User: The target is a bacterial cupin domain-containing protein.

Target sequence: MLSRRGFAGCALCAAVGLVATNVQAQTGGVTRTMLGTSDYPGNGKVSILMTVEIPPNAVIARHTHPGVESSVVMEGEVMLELDGQPARTYKAGEGFQVPPGVPHSGRGGPAASKLAATYIVEKDKPLASPA

Starting minibinder: QDEPEFELLREAARKYDNTLIKASFRAYRKAREAGKPQEDIDFYRELVLMFFKGYRPREFAEFERELAERRRRAQ

Folding the sequences together gives this model.
């Protein structure tokens, strides 16, 4: 943001801890909310449950996970592009899995979309990495 | 750019015994040091914030108040 005066005193600074996720998370506008995690003692993995809210036509940039993603479309639709596969659109009630380390990207449909996403990933790596 | 936020998140990653917070912060720091595109840096920063808030919601609220105060003093 350009103006220190406007930015420093804006509602974004006063928002309920979502200021950083609101404006900055909207680099593609996608909002991720962690709902829970469970450790797998002794195996170095963690299970993470979250929702992913995708504004109309927003793009989820190409990335990887250090483990499996399993996701279900709760509302709207998402077009998933998974390396080695043709692009496919998943609608509400449908789901998909992304294998460990496989680059993928997504695009929301013309209405707002929401996913329920579960990850089983290595604990000592970031959940996602740009590809 | 946002030095007060980075410093506070570094402190949180050091202080709290949580591998997801620490791993996310490590990626965030490395992306900053490597001069990665801001989009990539922001992606890792959001992971730190998400896990910090999820695991330590009370402390996250304190972090937000402290950050707001530091930003006000930097004006």

Every structure and every effect on binding here comes from computation rather than experiment.

If we introduce Y55H, should we expect the binder to improve?

Model: Yes, improvement is expected, and this variant becomes the working design. On binder helix 3, Y55 rests against target M34 and hydrogen-bonds to target T37. Histidine gives up that bond but packs against both residues, and the pose shifts so that binder L20 also reaches T37. The smaller ring may let the binder settle better against this strand.

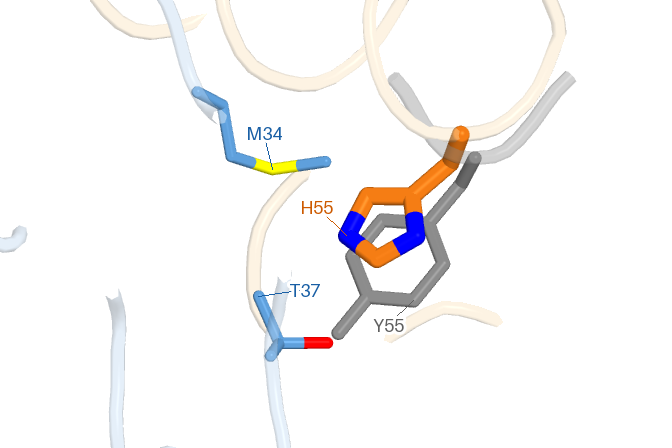
Y55H beside target M34 and T37, with the old side chain gray, the new one orange and target residues blue. Each close-up shows one of several predicted models, with close polar atoms joined by dashes; some don't hold up in repeat predictions, and the text doesn't count them.

User: Does F51Y sacrifice binding strength?

Model: Yes, predicted strength falls, so F51 stays. This helix 3 residue sits among target M34, I48 and L127. Tyrosine loses L127, and binder L20 loses I48. The added hydroxyl probably suits this hydrophobic patch poorly.

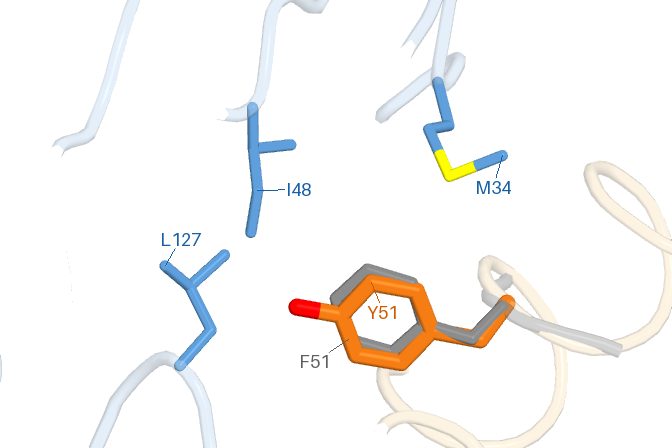
F51Y with target M34, I48 and L127.

User: Where does the Y44N variant stand relative to the working design?

Model: Behind it in predicted binding. Y44, on helix 3, lies against P126, S129 and P130 in a target loop. Asparagine only grazes target A128, and the pose shifts. It seems too short to replace the ring's packing against the prolines.

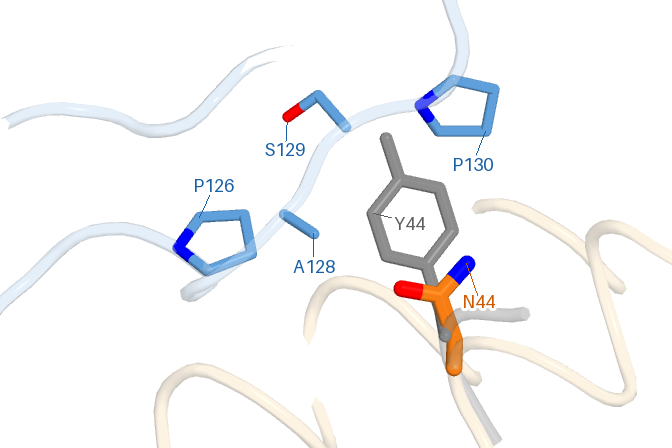
Y44N with target P126, A128, S129 and P130.

User: Should we expect an improvement from G54V?

Model: No, expect a decline. G54 on helix 3 hardly meets target M34, whereas valine packs against it. The binder moves, gaining a hydrogen bond from its Y44 to target S129 but losing the contact between its L20 and target V46. Extra bulk here may disturb the fit elsewhere.

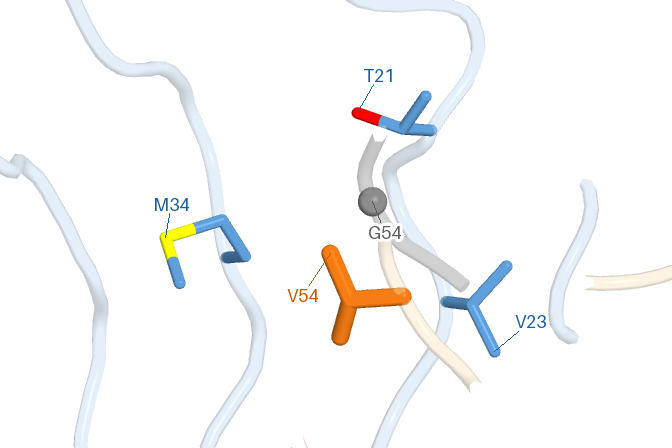
G54V with target T21, V23 and M34.

User: Does E64L cost any binding strength?

Model: No, predicted strength is preserved, but without a gain the working design keeps E64. This helix 4 glutamate only brushes target L18, and leucine finds no lasting contact in the shifted pose, so little appears to be at stake.

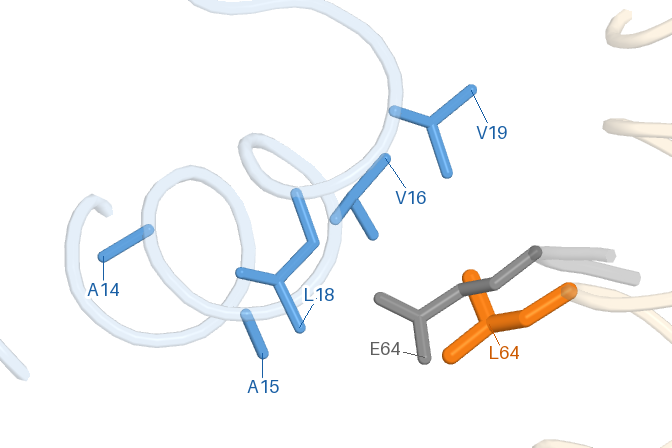
E64L with target A14, A15, V16, L18 and V19.

User: How does Y44S compare with the working design?

Model: It falls behind in the predictions. Serine keeps none of tyrosine's contacts with target P126, S129 and P130. As the pose shifts, binder A23 trades target D124 for P126, binder F43 trades target S129 for R32, and binder L20 leaves target T37. As with asparagine, a small polar side chain apparently cannot stand in for the ring.

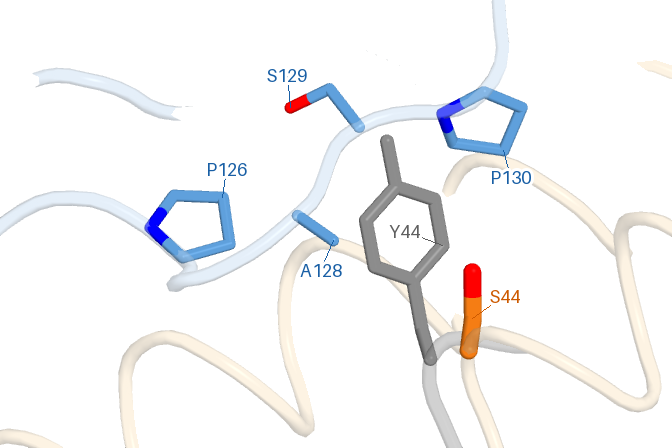
Y44S with target P126, A128, S129 and P130.

User: If we introduce D40L, should the binder improve?

Model: No, a decline is predicted. Both aspartate and leucine meet target P130 from helix 3, but with leucine the pose shifts and binder Y44 loses its packing against target S129. That neighboring loss may outweigh any benefit from a more hydrophobic side chain.

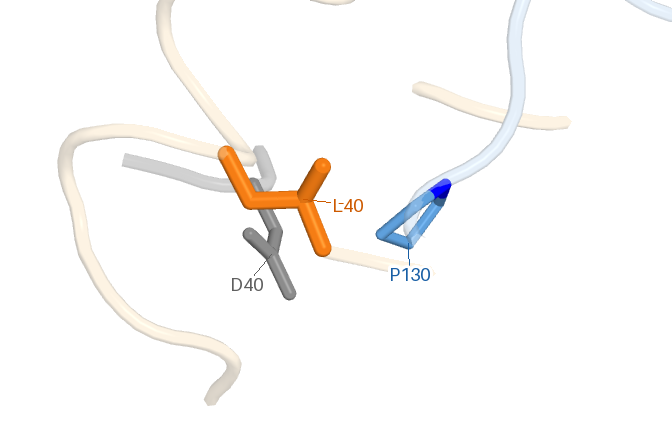
D40L beside target P130.

User: Does A68Y give up binding strength?

Model: No, modelled strength holds about level, and A68 stays. The pose shifts, but neither side chain at this helix 4 position stays in touch with the target.

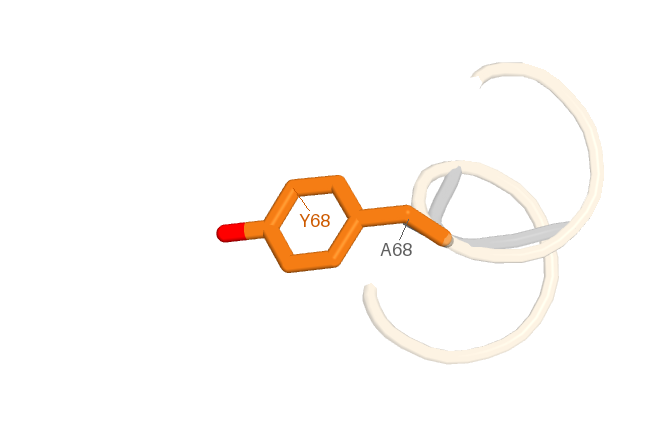
A68Y, with the old binder overlaid on the new pose and no target residue near enough to draw.

User: Where does Y44W stand against the working design?

Model: Behind it, by prediction. Tryptophan keeps target S129 and P130 and hydrogen-bonds to the backbone of target A128. In the shifted pose, binder T19 also bonds to the backbone of target K123. Yet position 44 loses target P126, as it does with asparagine and serine, suggesting that tyrosine's particular fit matters more than size or added hydrogen bonds.

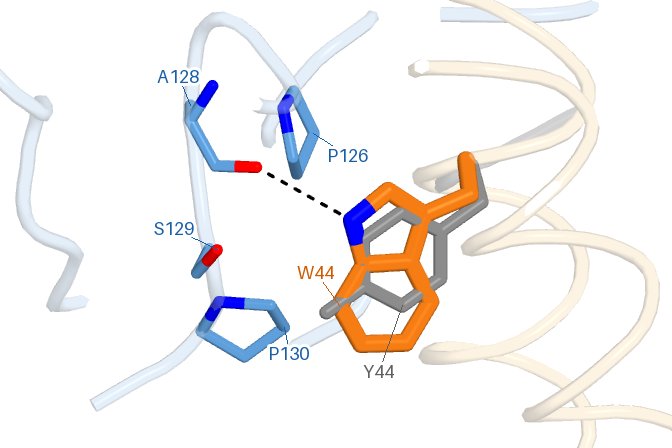
Y44W with target P126, A128, S129 and P130, the old binder overlaid on the new pose.

User: Should we expect E46L to improve the binder?

Model: No, expect a large decline. E46 on helix 3 makes only glancing contact with target V23, yet the leucine variant cannot be placed reliably on the target. The contacts do not explain so large an effect.

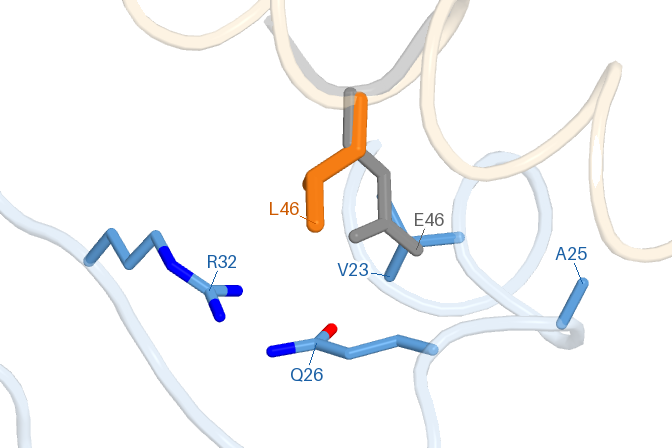
E46L overlaid on the earlier design's pose, with target V23, A25, Q26 and R32.

User: Does R45W sacrifice binding strength?

Model: No, computed strength is about the same, and R45 is kept. This helix 3 arginine just skims target V23. The pose shifts with tryptophan, but the large ring finds no steady partner.

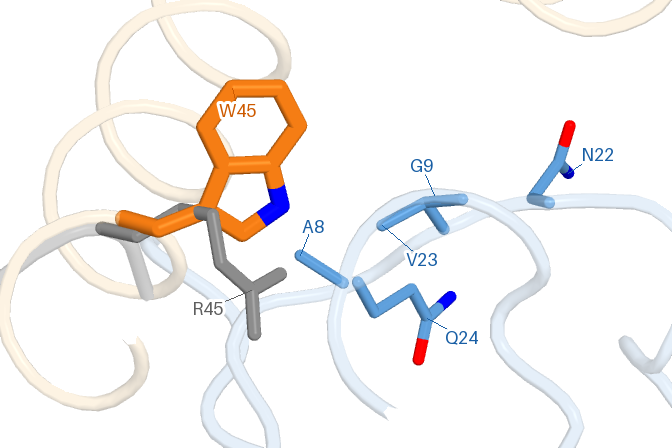
R45W with target A8, G9, N22, V23 and Q24.

User: Where does F43M stand relative to the working design?

Model: Far ahead in predicted binding, so it joins Y55H in the working design. From helix 3, methionine contacts the same target residues as phenylalanine: H63, A128, S129 and P130. The pose shifts, however, bringing binder T19 against target D124 and binder L47 against target P126 and L127. A flexible hydrophobic chain may let the binder sit closer to this loop than a rigid ring does.

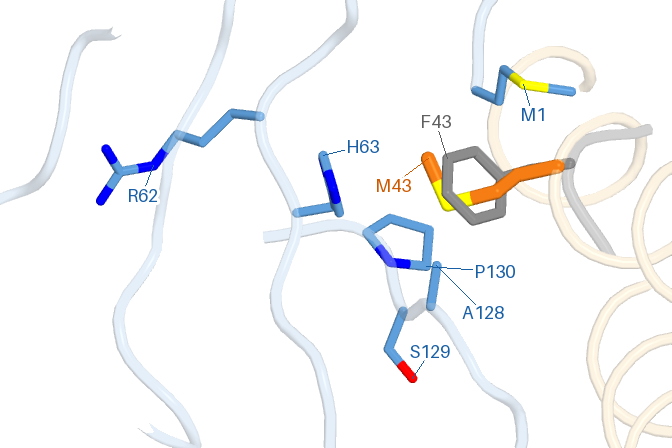
F43M with target M1, R62, H63, A128, S129 and P130.

User: If we introduce L47Q, should we expect an improvement?

Model: Yes, improvement is expected, and the mutation is carried forward. L47 on helix 3 packs against target P126, L127 and A128. Glutamine keeps the A128 packing and hydrogen-bonds to the backbones of L127 and A128. Even nonpolar residues have polar backbone groups, and pairing with them probably more than repays the lost packing.

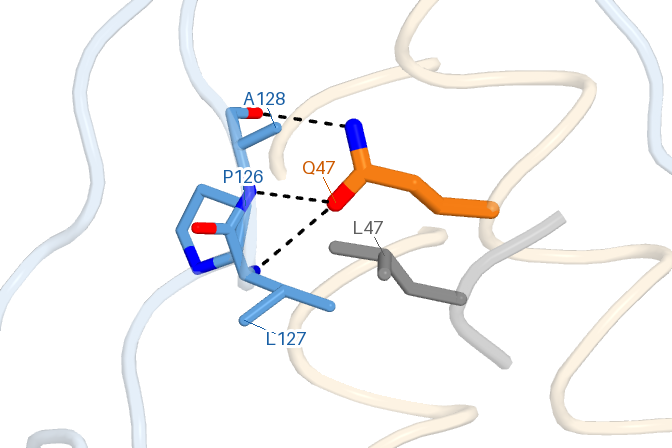
L47Q with target P126, L127 and A128.

User: Does F63W cost binding strength?

Model: No, predicted strength is preserved, though the mutation is not adopted. F63 on helix 4 has no consistent target contact, and tryptophan only grazes target V23, apparently too lightly to matter.

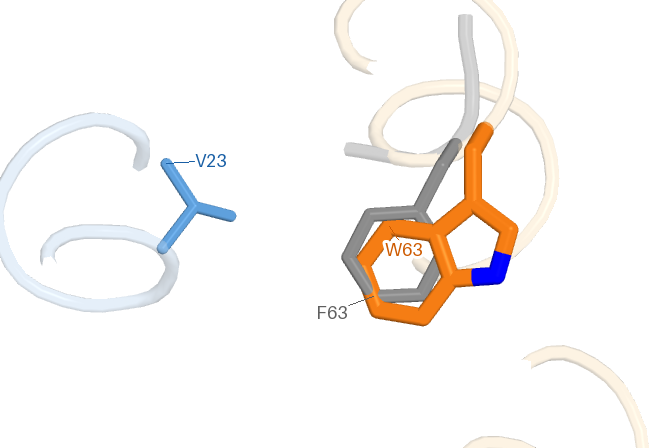
F63W beside target V23.

User: How does F51R compare with the working design?

Model: It is predicted to fall far behind. Phenylalanine's packing against target M34, I48 and L127 gives way to faint contacts with those residues and with target K123, K125 and P126. The pose shifts, and binder L20 exchanges target I48 for K123. A positive charge probably fits badly in a hydrophobic patch near lysines, consistent with the decline for the less polar tyrosine.

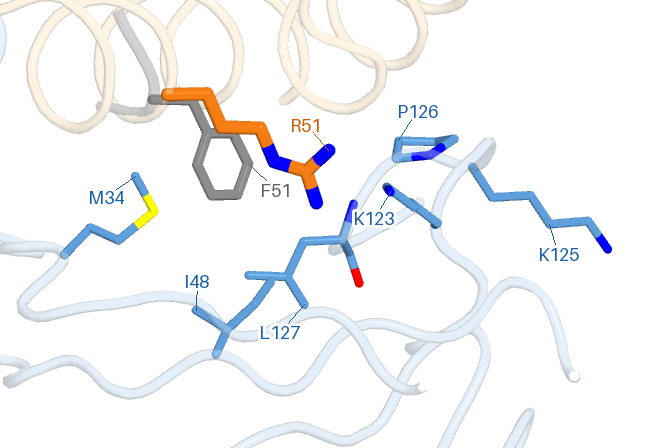
F51R with target M34, I48, K123, K125, P126 and L127.

User: Should we expect T19N to improve the binder?

Model: No, expect no meaningful change, so T19 stays. On helix 2, threonine touches target K123 and D124, while asparagine keeps only K123. The shifted pose also separates binder L20 from target T37, so these lost contacts seem dispensable here.

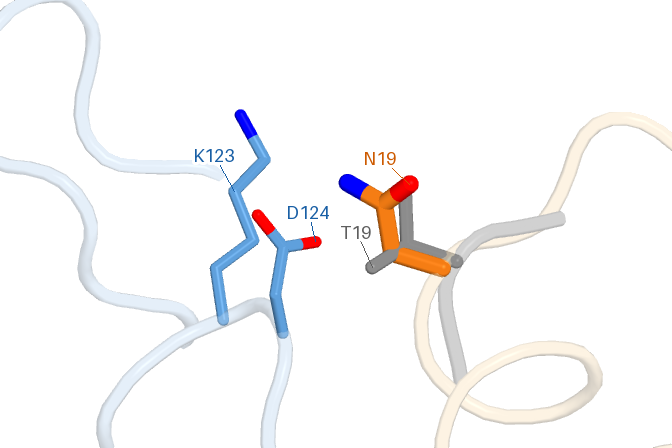
T19N with target K123 and D124.

User: Does A27G sacrifice binding strength?

Model: No, modelled strength is preserved, and A27 is retained. Its methyl group on helix 2 rests against target P126, which glycine scarcely reaches. That small contact appears to contribute little.

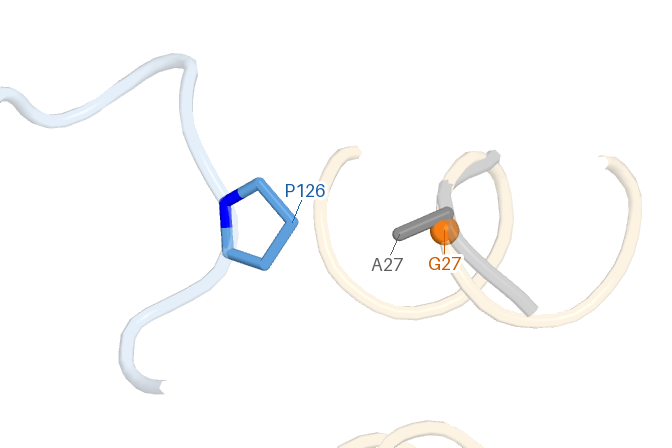
A27G beside target P126.

User: Which design is best overall, and what does this target want from a binder?

Model: The best is F43M+L47Q+Y55H, which has a confidently modelled interface and is predicted to bind far better than the starting design.

Final sequence: QDEPEFELLREAARKYDNTLIKASFRAYRKAREAGKPQEDIDMYREQVLMFFKGHRPREFAEFERELAERRRRAQ

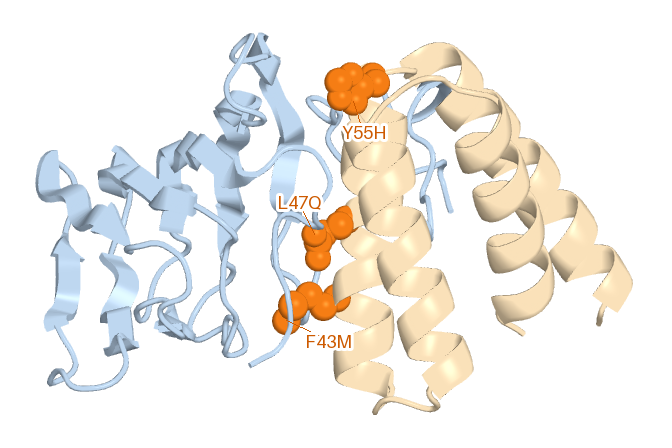
The final complex, with the target pale blue, the binder pale orange and the side chains from F43M+L47Q+Y55H as orange spheres.

The predictions favor a binder whose helix 3 engages both the target loop from P126 to P130 and the nearby strands. Along the loop, they favor flexible methionine at binder position 43, tyrosine at 44 to span the prolines, glutamine at 47 to bond with the backbone, and aspartate over leucine at 40. Against the strands, they favor nonpolar phenylalanine at 51 for target M34 and I48, and compact histidine at 55 for target M34 and T37.

Helix 2 adds L20 against target T37, V46 and I48, and R26 bonded to the backbone of target D124, though no variant tests either position. The mutations tried at binder positions 19, 27, 45, 63, 64 and 68 make little predicted difference.

The predictions argue against polarity or charge at binder position 51, small polar residues or tryptophan at 44, valine in place of G54, and leucine in place of E46.